The target was a HicA-like toxin: MPKRTEVIKKIEKAAKAHHMSFTIKRRGSNHDIYTLDGLMVPVGRHVEFTQRYAETVYKECETKLGKGWWR

The starting binder was a nanobody of 126 residues: QVQLQESGGGLVQAGGSLTLSCAVSGLTSDDNSVGWFRQAPGKEREFVAAISLALGVSYYTDSVKGRFTISRDNAKNTVFLQMNSLKPEDTAVYYCAAAENVLFSEIHREDKYQYWGQGTQVTVSS

Predicted structure:
């Protein structure tokens, strides 16, 4: 099961490779909202994600990072 | 077959509160969103609020932030819109809508919603 920190790091690394920023915009009780070069990306606050949830987060980033970037 | 049924509309004085409910049946995907849109007479229908069932996260148009709250029950069959501090400009027909396979970044887009309720009238008197 992917850890939240691993998901965030994977997005950060890909964003850096595309010369984009991936930074927190707003912290919430159940999720944080990150911004990926203007795109809002919600990320849950659980320590571990199901693979399906992690993939849902990665798919949110595809308009900026490319279709299938996370595979 | 997806069905949406709104309830809870009515007449309320400015500053008052109402809770709208949307009973949702027939959704088969985990990647669904449920949203509320509203249309005042002579105006285009506009986005109000939505919740991503896949991500468990909500999004609001700026004019309702801090006043409206969207939520769902534990059984995932009903979505609520709690409307506080109502203003006359909130007067509209409120529609519940559902979308399958919508991204959170697109959750505000009316054209992504495939299923619509019949609407419920909210009237805020001054």
């Amino acid at each position: 099961m992917p850890k939240r920190t691993e998901v965030i790091k994977k997005i950060e690394k890909a964003a850096k490779a595309h010369h984009m920023s991936f930074t927190i915009k707003r912290r919430g009780s159940n999720h944080d909202i990150y911004t990926l070069d203007g795109l809002m990306v919600p990320v849950g606050r659980h320590v571990e994600f199901t693979q399906r949830y992690a993939e849902t987060v990665y798919k949110e980033c595809e308009t900026k990072l490319g279709k299938g970037w996370w595979r | 077959q997806v069905q949406l049924q709104e309830s809870g509309g009515g007449l309320v004085q400015a500053g008052g509160s109402l809770t709208l409910s949307c009973a949702v049946s027939g959704l088969t995907s985990d990647d669904n969103s449920v949203g509320w849109f509203r249309q005042a007479p002579g105006k285009e229908r506009e986005f109000v609020a939505a919740i991503s069932l896949a991500l468990g996260v909500s999004y609001y148009t700026d004019s309702v932030k801090g006043r409206f709250t969207i939520s769902r029950d534990n059984a995932k069959n009903t979505v609520f819109l709690q409307m506080n501090s109502l203003k006359p400009e909130d007067t509209a027909v409120y529609y519940c809508a559902a979308a399958e396979n919508v991204l959170f970044s697109e959750i505000h887009r009316e054209d992504k919603y495939q299923y619509w309720g019949q609407g419920t009238q909210v009237t805020v008197s001054s």

The site combined a helical surface of the toxin, including Arg52, Tyr53, Thr56, Val57, Lys59 and Glu60, with strands carrying His31, Ile33, Leu39, Met40 and Pro42. Residues are numbered sequentially along each chain, without an antibody scheme. All structures and changes in binding were computed, and none was checked by experiment.

At the start, Asp30 in the binder's CDR1 formed a salt bridge with toxin Arg52. In CDR2, Leu55 lay against toxin Pro42, Tyr53, Thr56 and Glu60, Val57 against toxin His31 and Pro42, and Tyr59 against toxin Met40. In CDR3, Leu103 rested on toxin Glu60, while Phe104 covered toxin Pro42 and hydrogen-bonded to Glu60 through the backbone. Each design added mutations to the baseline, the best binder up to that point.

The first design, with L55P, V57I and S105D, came out behind in the prediction. It had no reliable pose. Proline may have distorted CDR2 while removing leucine's broad contact, and the aspartate could have been repelled by toxin Glu60, but these effects could not be separated.

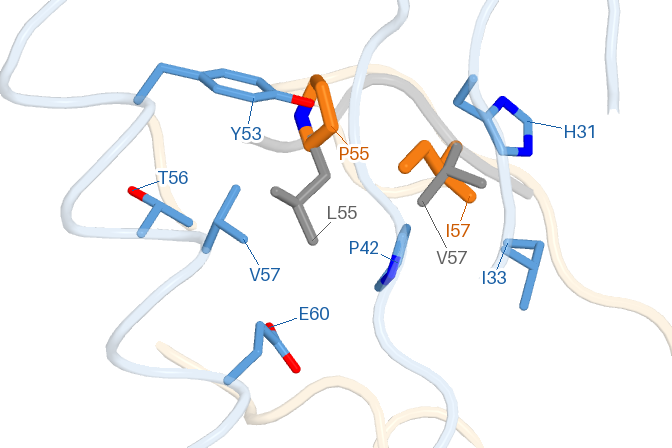
L55P and V57I are overlaid on the earlier pose near toxin His31, Pro42 and Tyr53, with old side chains gray, new ones orange and target residues blue. Only one of the repeated predictions is pictured each time, with dashes for its possible hydrogen bonds; the description keeps to bonds found in a majority of the models.

With D30N, V57A and F104W, computed binding went up, and this design became the baseline. Binder Trp104 kept the contacts of phenylalanine and also reached toxin Ile33 and Met40, a nonpolar patch suited to its larger ring. Binder Ala57 still met toxin His31 and Pro42, and Asn30 traded the salt bridge to toxin Arg52 for a hydrogen bond and packing. Binder Leu55 also gained a backbone hydrogen bond to toxin Tyr53. The credit belonged to the set as a whole.

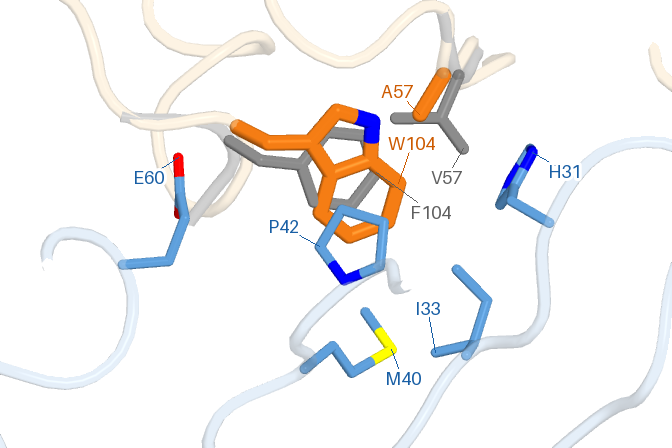
F104W and V57A are shown with toxin His31, Ile33, Met40, Pro42 and Glu60.

N30E, S58N and L103N together lowered the predicted affinity, and the model could not place the binder with confidence. A short, polar asparagine at binder position 103 may have been a poor substitute for leucine against toxin Glu60, though either other mutation could have contributed.

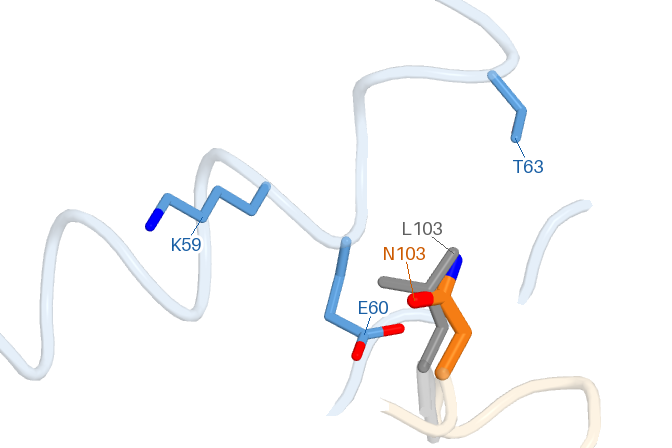
L103N is shown with toxin Lys59, Glu60 and Thr63.

A design carrying Y59P and S105L was far less likely to bind, by the model. No dependable pose emerged, although binder Tyr59 had by then no steady contact and Ser105 only grazed toxin Leu39, Met40 and Glu60. Proline may have disturbed the strand leaving CDR2, or leucine may have crowded the interface.

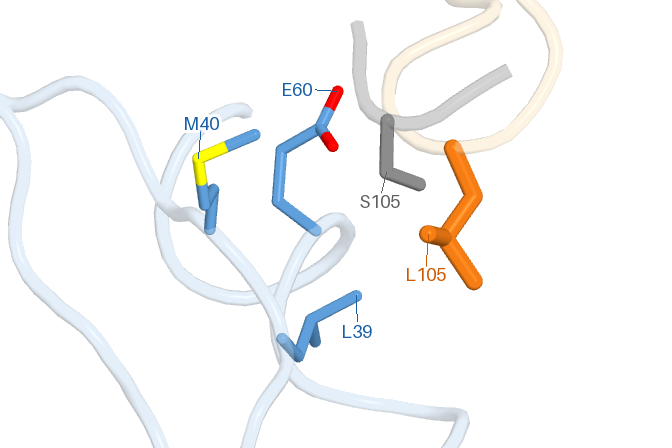
S105L is overlaid on the earlier pose beside toxin Leu39, Met40 and Glu60.

The single mutation S52H was computed to be favorable and was kept. In CDR2, the serine had made no lasting contact, whereas histidine just reached toxin Thr56 and Glu60. Binder Leu55 meanwhile lost its contact with toxin Pro42. These small shifts did not explain the gain well.

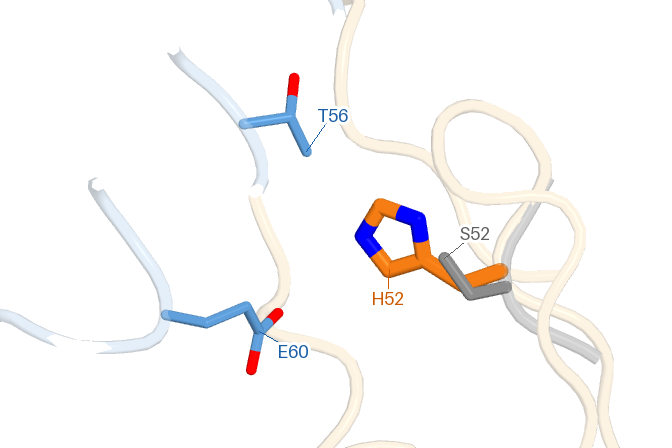
S52H is shown with toxin Thr56 and Glu60.

Computed binding fell sharply with G56A, S58R and L103E, and the pose became uncertain. Binder Gly56 and Ser58 had only brushed toxin His31. Glutamate at binder position 103 would have brought a negative charge up to toxin Glu60, a plausible liability, and losing the glycine could also have strained the CDR2 turn.

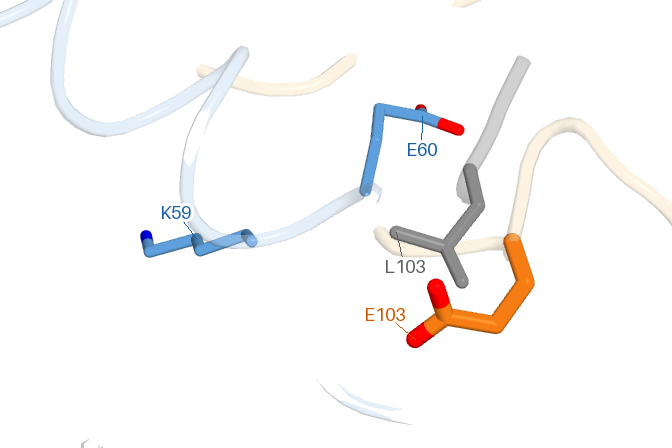
L103E is overlaid on the earlier pose beside toxin Lys59 and Glu60.

A54I raised the predicted affinity greatly and joined the baseline. The CDR2 alanine had scarcely reached toxin Tyr53 and Thr56, but isoleucine packed against Arg52 and Thr56. The carbon chain of arginine and the methyl group of threonine both offer nonpolar surface, which the larger side chain probably buried. In CDR1, Ser29 gained a backbone hydrogen bond to toxin Arg52, while Asn30 stopped packing against it.

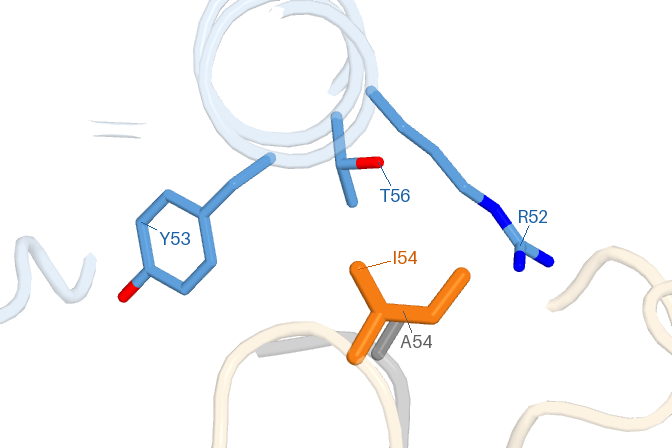
A54I is shown with toxin Arg52, Tyr53 and Thr56.

S29D left computed binding essentially unchanged and was not retained. Aspartate kept the backbone hydrogen bond to toxin Arg52 but formed no salt bridge. Placing an opposite charge nearby was apparently not enough.

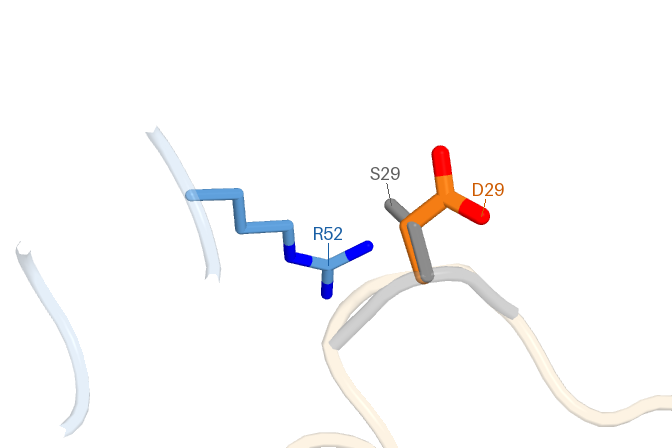
S29D is shown with toxin Arg52.

The combination of I54V, L55A and S105K was computed to be strongly unfavorable. It yielded no trustworthy pose. Two neighboring CDR2 side chains had been shortened, including Leu55, which had spanned toxin Tyr53, Thr56, Val57 and Glu60. Lost nonpolar packing on the helix was a likely cause. The lysine, which replaced a serine with a backbone hydrogen bond to toxin Glu60, may also have played a part.

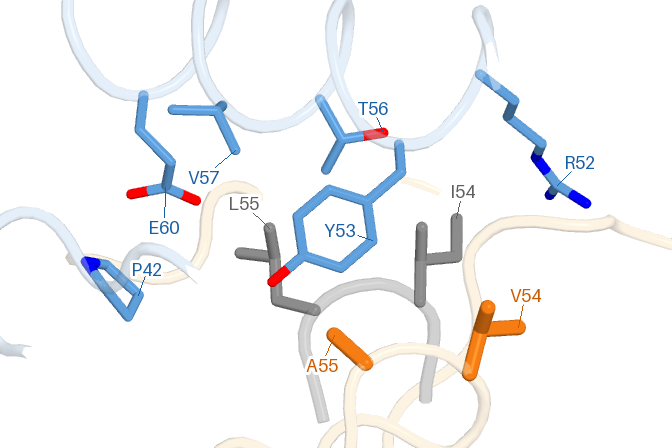
L55A and I54V are overlaid on the earlier pose near toxin Arg52, Tyr53, Thr56, Val57 and Glu60.

With S58N and S105E, the design came out far behind in the prediction. Binder position 58 had no steady contact before or after. Binder Glu105 lost the backbone hydrogen bond to toxin Glu60 and only skimmed Leu39, Met40 and Glu60. A longer, acidic side chain beside another acid was the likelier problem, although it was not tested alone.

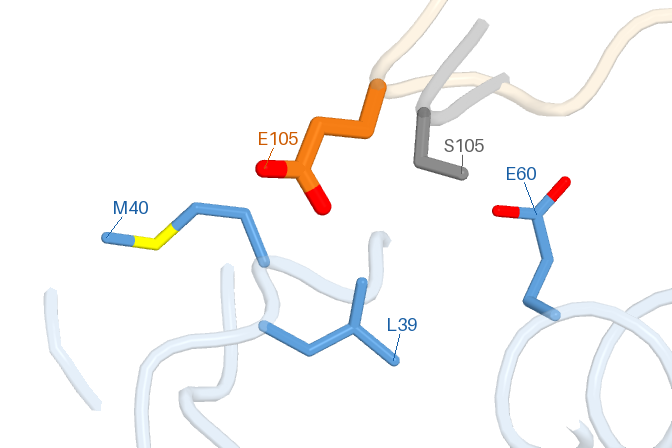
S105E is shown with toxin Leu39, Met40 and Glu60.

Predicted affinity was much lower for S29R, A57L and S58A. Binder Arg29 kept the backbone hydrogen bond and packed against toxin Arg52, but brought two positive charges together. Binder Leu57 met toxin His31 and Pro42 as alanine had, and Ala58 made no steady contact. Elsewhere, binder Leu55 lost its hydrogen bond to toxin Tyr53 and its packing on toxin Val57, and Trp104 lost toxin Met40. Repulsion, extra bulk or both may have shifted the binder.

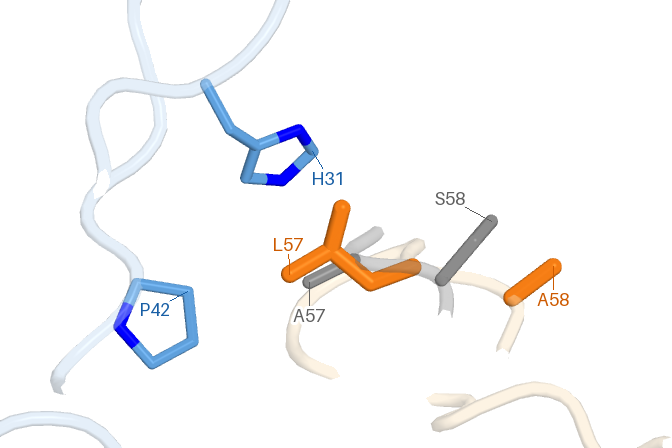
A57L and S58A are shown with toxin His31 and Pro42.

D31E with L53G made the nanobody more likely to bind, by the model, and both were carried forward. In CDR1, Asp31 had lacked a stable partner, whereas glutamate, one methylene longer, packed against toxin Arg52 and formed a salt bridge with it. Binder Ser29 gave up its hydrogen bond to that arginine. The new ion pair was the visible explanation, but binder Gly53, though it had no steady contact, might have helped by loosening CDR2.

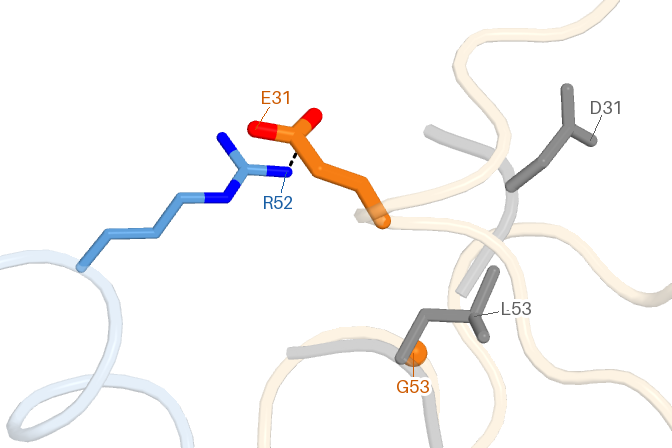
D31E and L53G are shown with toxin Arg52, with the old binder overlaid on the new pose.

G56N and W104K sent computed binding steeply down. The model found no convincing pose. Lysine removed the ring that had covered toxin Ile33, Met40 and Pro42 and offered that nonpolar patch a charge, which was probably costly. Replacing binder Gly56, at the edge of toxin His31, may have added to the loss.

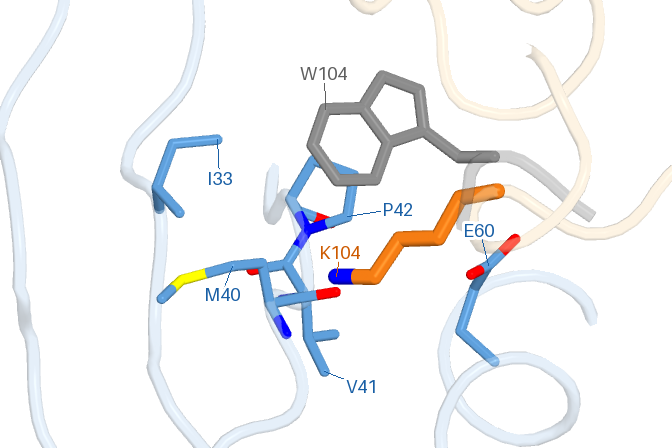
W104K is overlaid on the earlier pose near toxin Ile33, Met40, Pro42 and Glu60.

I54L was computed to be unfavorable. In this baseline, binder Ile54 lay against toxin Arg52, Tyr53 and Thr56, and leucine retained only Arg52 and Thr56. Since the two are isomers, shape seemed to matter here, with isoleucine's branch near the backbone fitting the helix better.

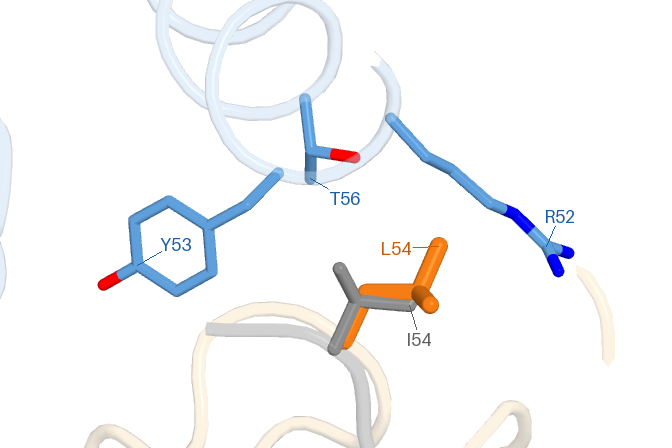
I54L is shown with toxin Arg52, Tyr53 and Thr56.

The reversion I54A gave a much lower predicted affinity. Alanine lost toxin Arg52 and made only glancing contact with Tyr53 and Thr56, and binder Leu103 no longer packed against toxin Lys59. The order of isoleucine, then leucine, then alanine suggested that this spot needed both nonpolar bulk and a matching shape.

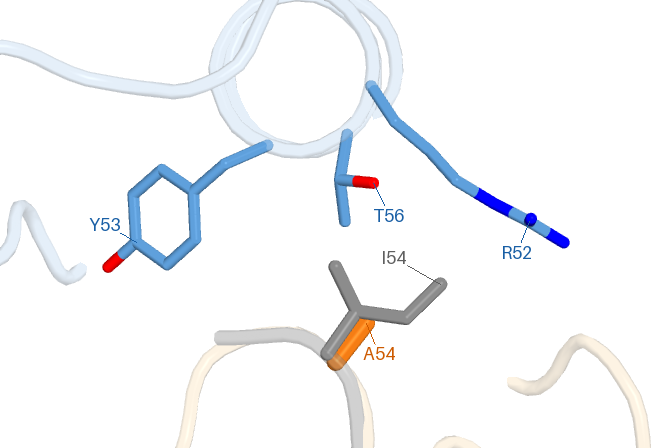
I54A is shown with toxin Arg52, Tyr53 and Thr56.

L103W came out well behind in the prediction, a large loss. The CDR3 leucine had rested on toxin Lys59 and Glu60, whereas tryptophan left both and lay against Thr63. Its broad, rigid ring apparently could not occupy the leucine's place.

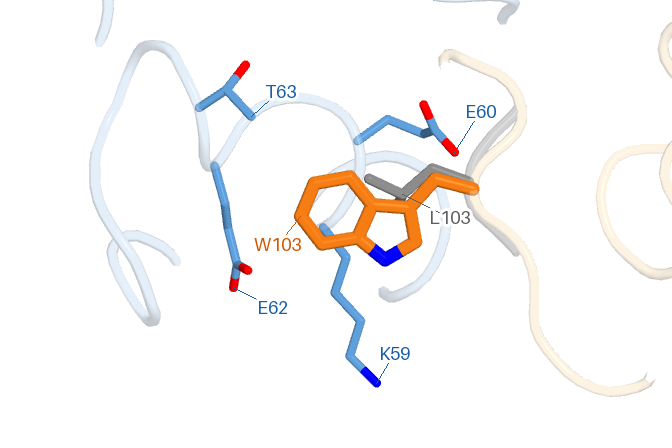
L103W is shown with toxin Lys59, Glu60, Glu62 and Thr63.

The best design carried D30N, D31E, S52H, L53G, A54I, V57A and F104W. It was far more likely to bind than the starting nanobody, by the model, and its interface was predicted with confidence.

Its sequence was: QVQLQESGGGLVQAGGSLTLSCAVSGLTSNENSVGWFRQAPGKEREFVAAIHGILGASYYTDSVKGRFTISRDNAKNTVFLQMNSLKPEDTAVYYCAAAENVLWSEIHREDKYQYWGQGTQVTVSS

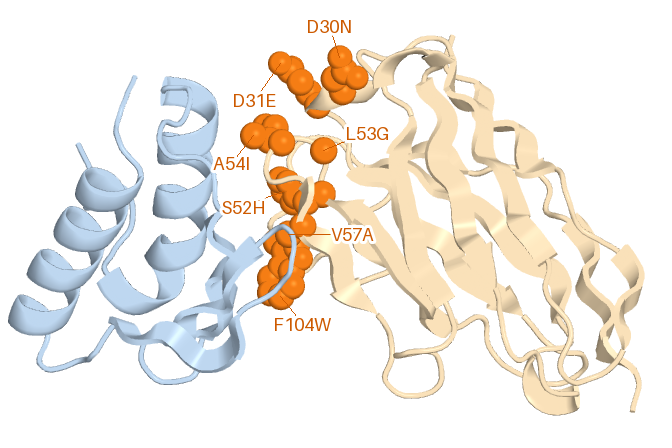
The whole final complex is shown with the toxin pale blue, the binder pale orange and side chains that differ from the start as orange spheres.

The predictions favored a binder that fitted nonpolar side chains closely to both the helix and the strands. On the helix, they favored isoleucine at binder position 54 against toxin Arg52, Tyr53 and Thr56, where the evidence was clearest, and leucine at 103 against toxin Lys59 and Glu60. Binder Leu55 spread across the same helix and made backbone hydrogen bonds to toxin His31 and Tyr53. On the strands, the preferred design had a large aromatic ring at binder position 104 over toxin Ile33, Met40 and Pro42, and a small alanine at 57. It also had a glutamate at 31, long enough to reach toxin Arg52, a histidine at 52, and a serine at 105 that shared with Trp104 the backbone hydrogen bonding to toxin Glu60.

The predictions argued directly against alanine or leucine at binder position 54 and tryptophan at 103. Less certainly, because these mutations came in groups, they disfavored acids near toxin Glu60, a positive charge near toxin Arg52, lysine at binder position 104, prolines in or beside CDR2, and the replacement of binder Leu55, Gly56, Ser58 or Ser105.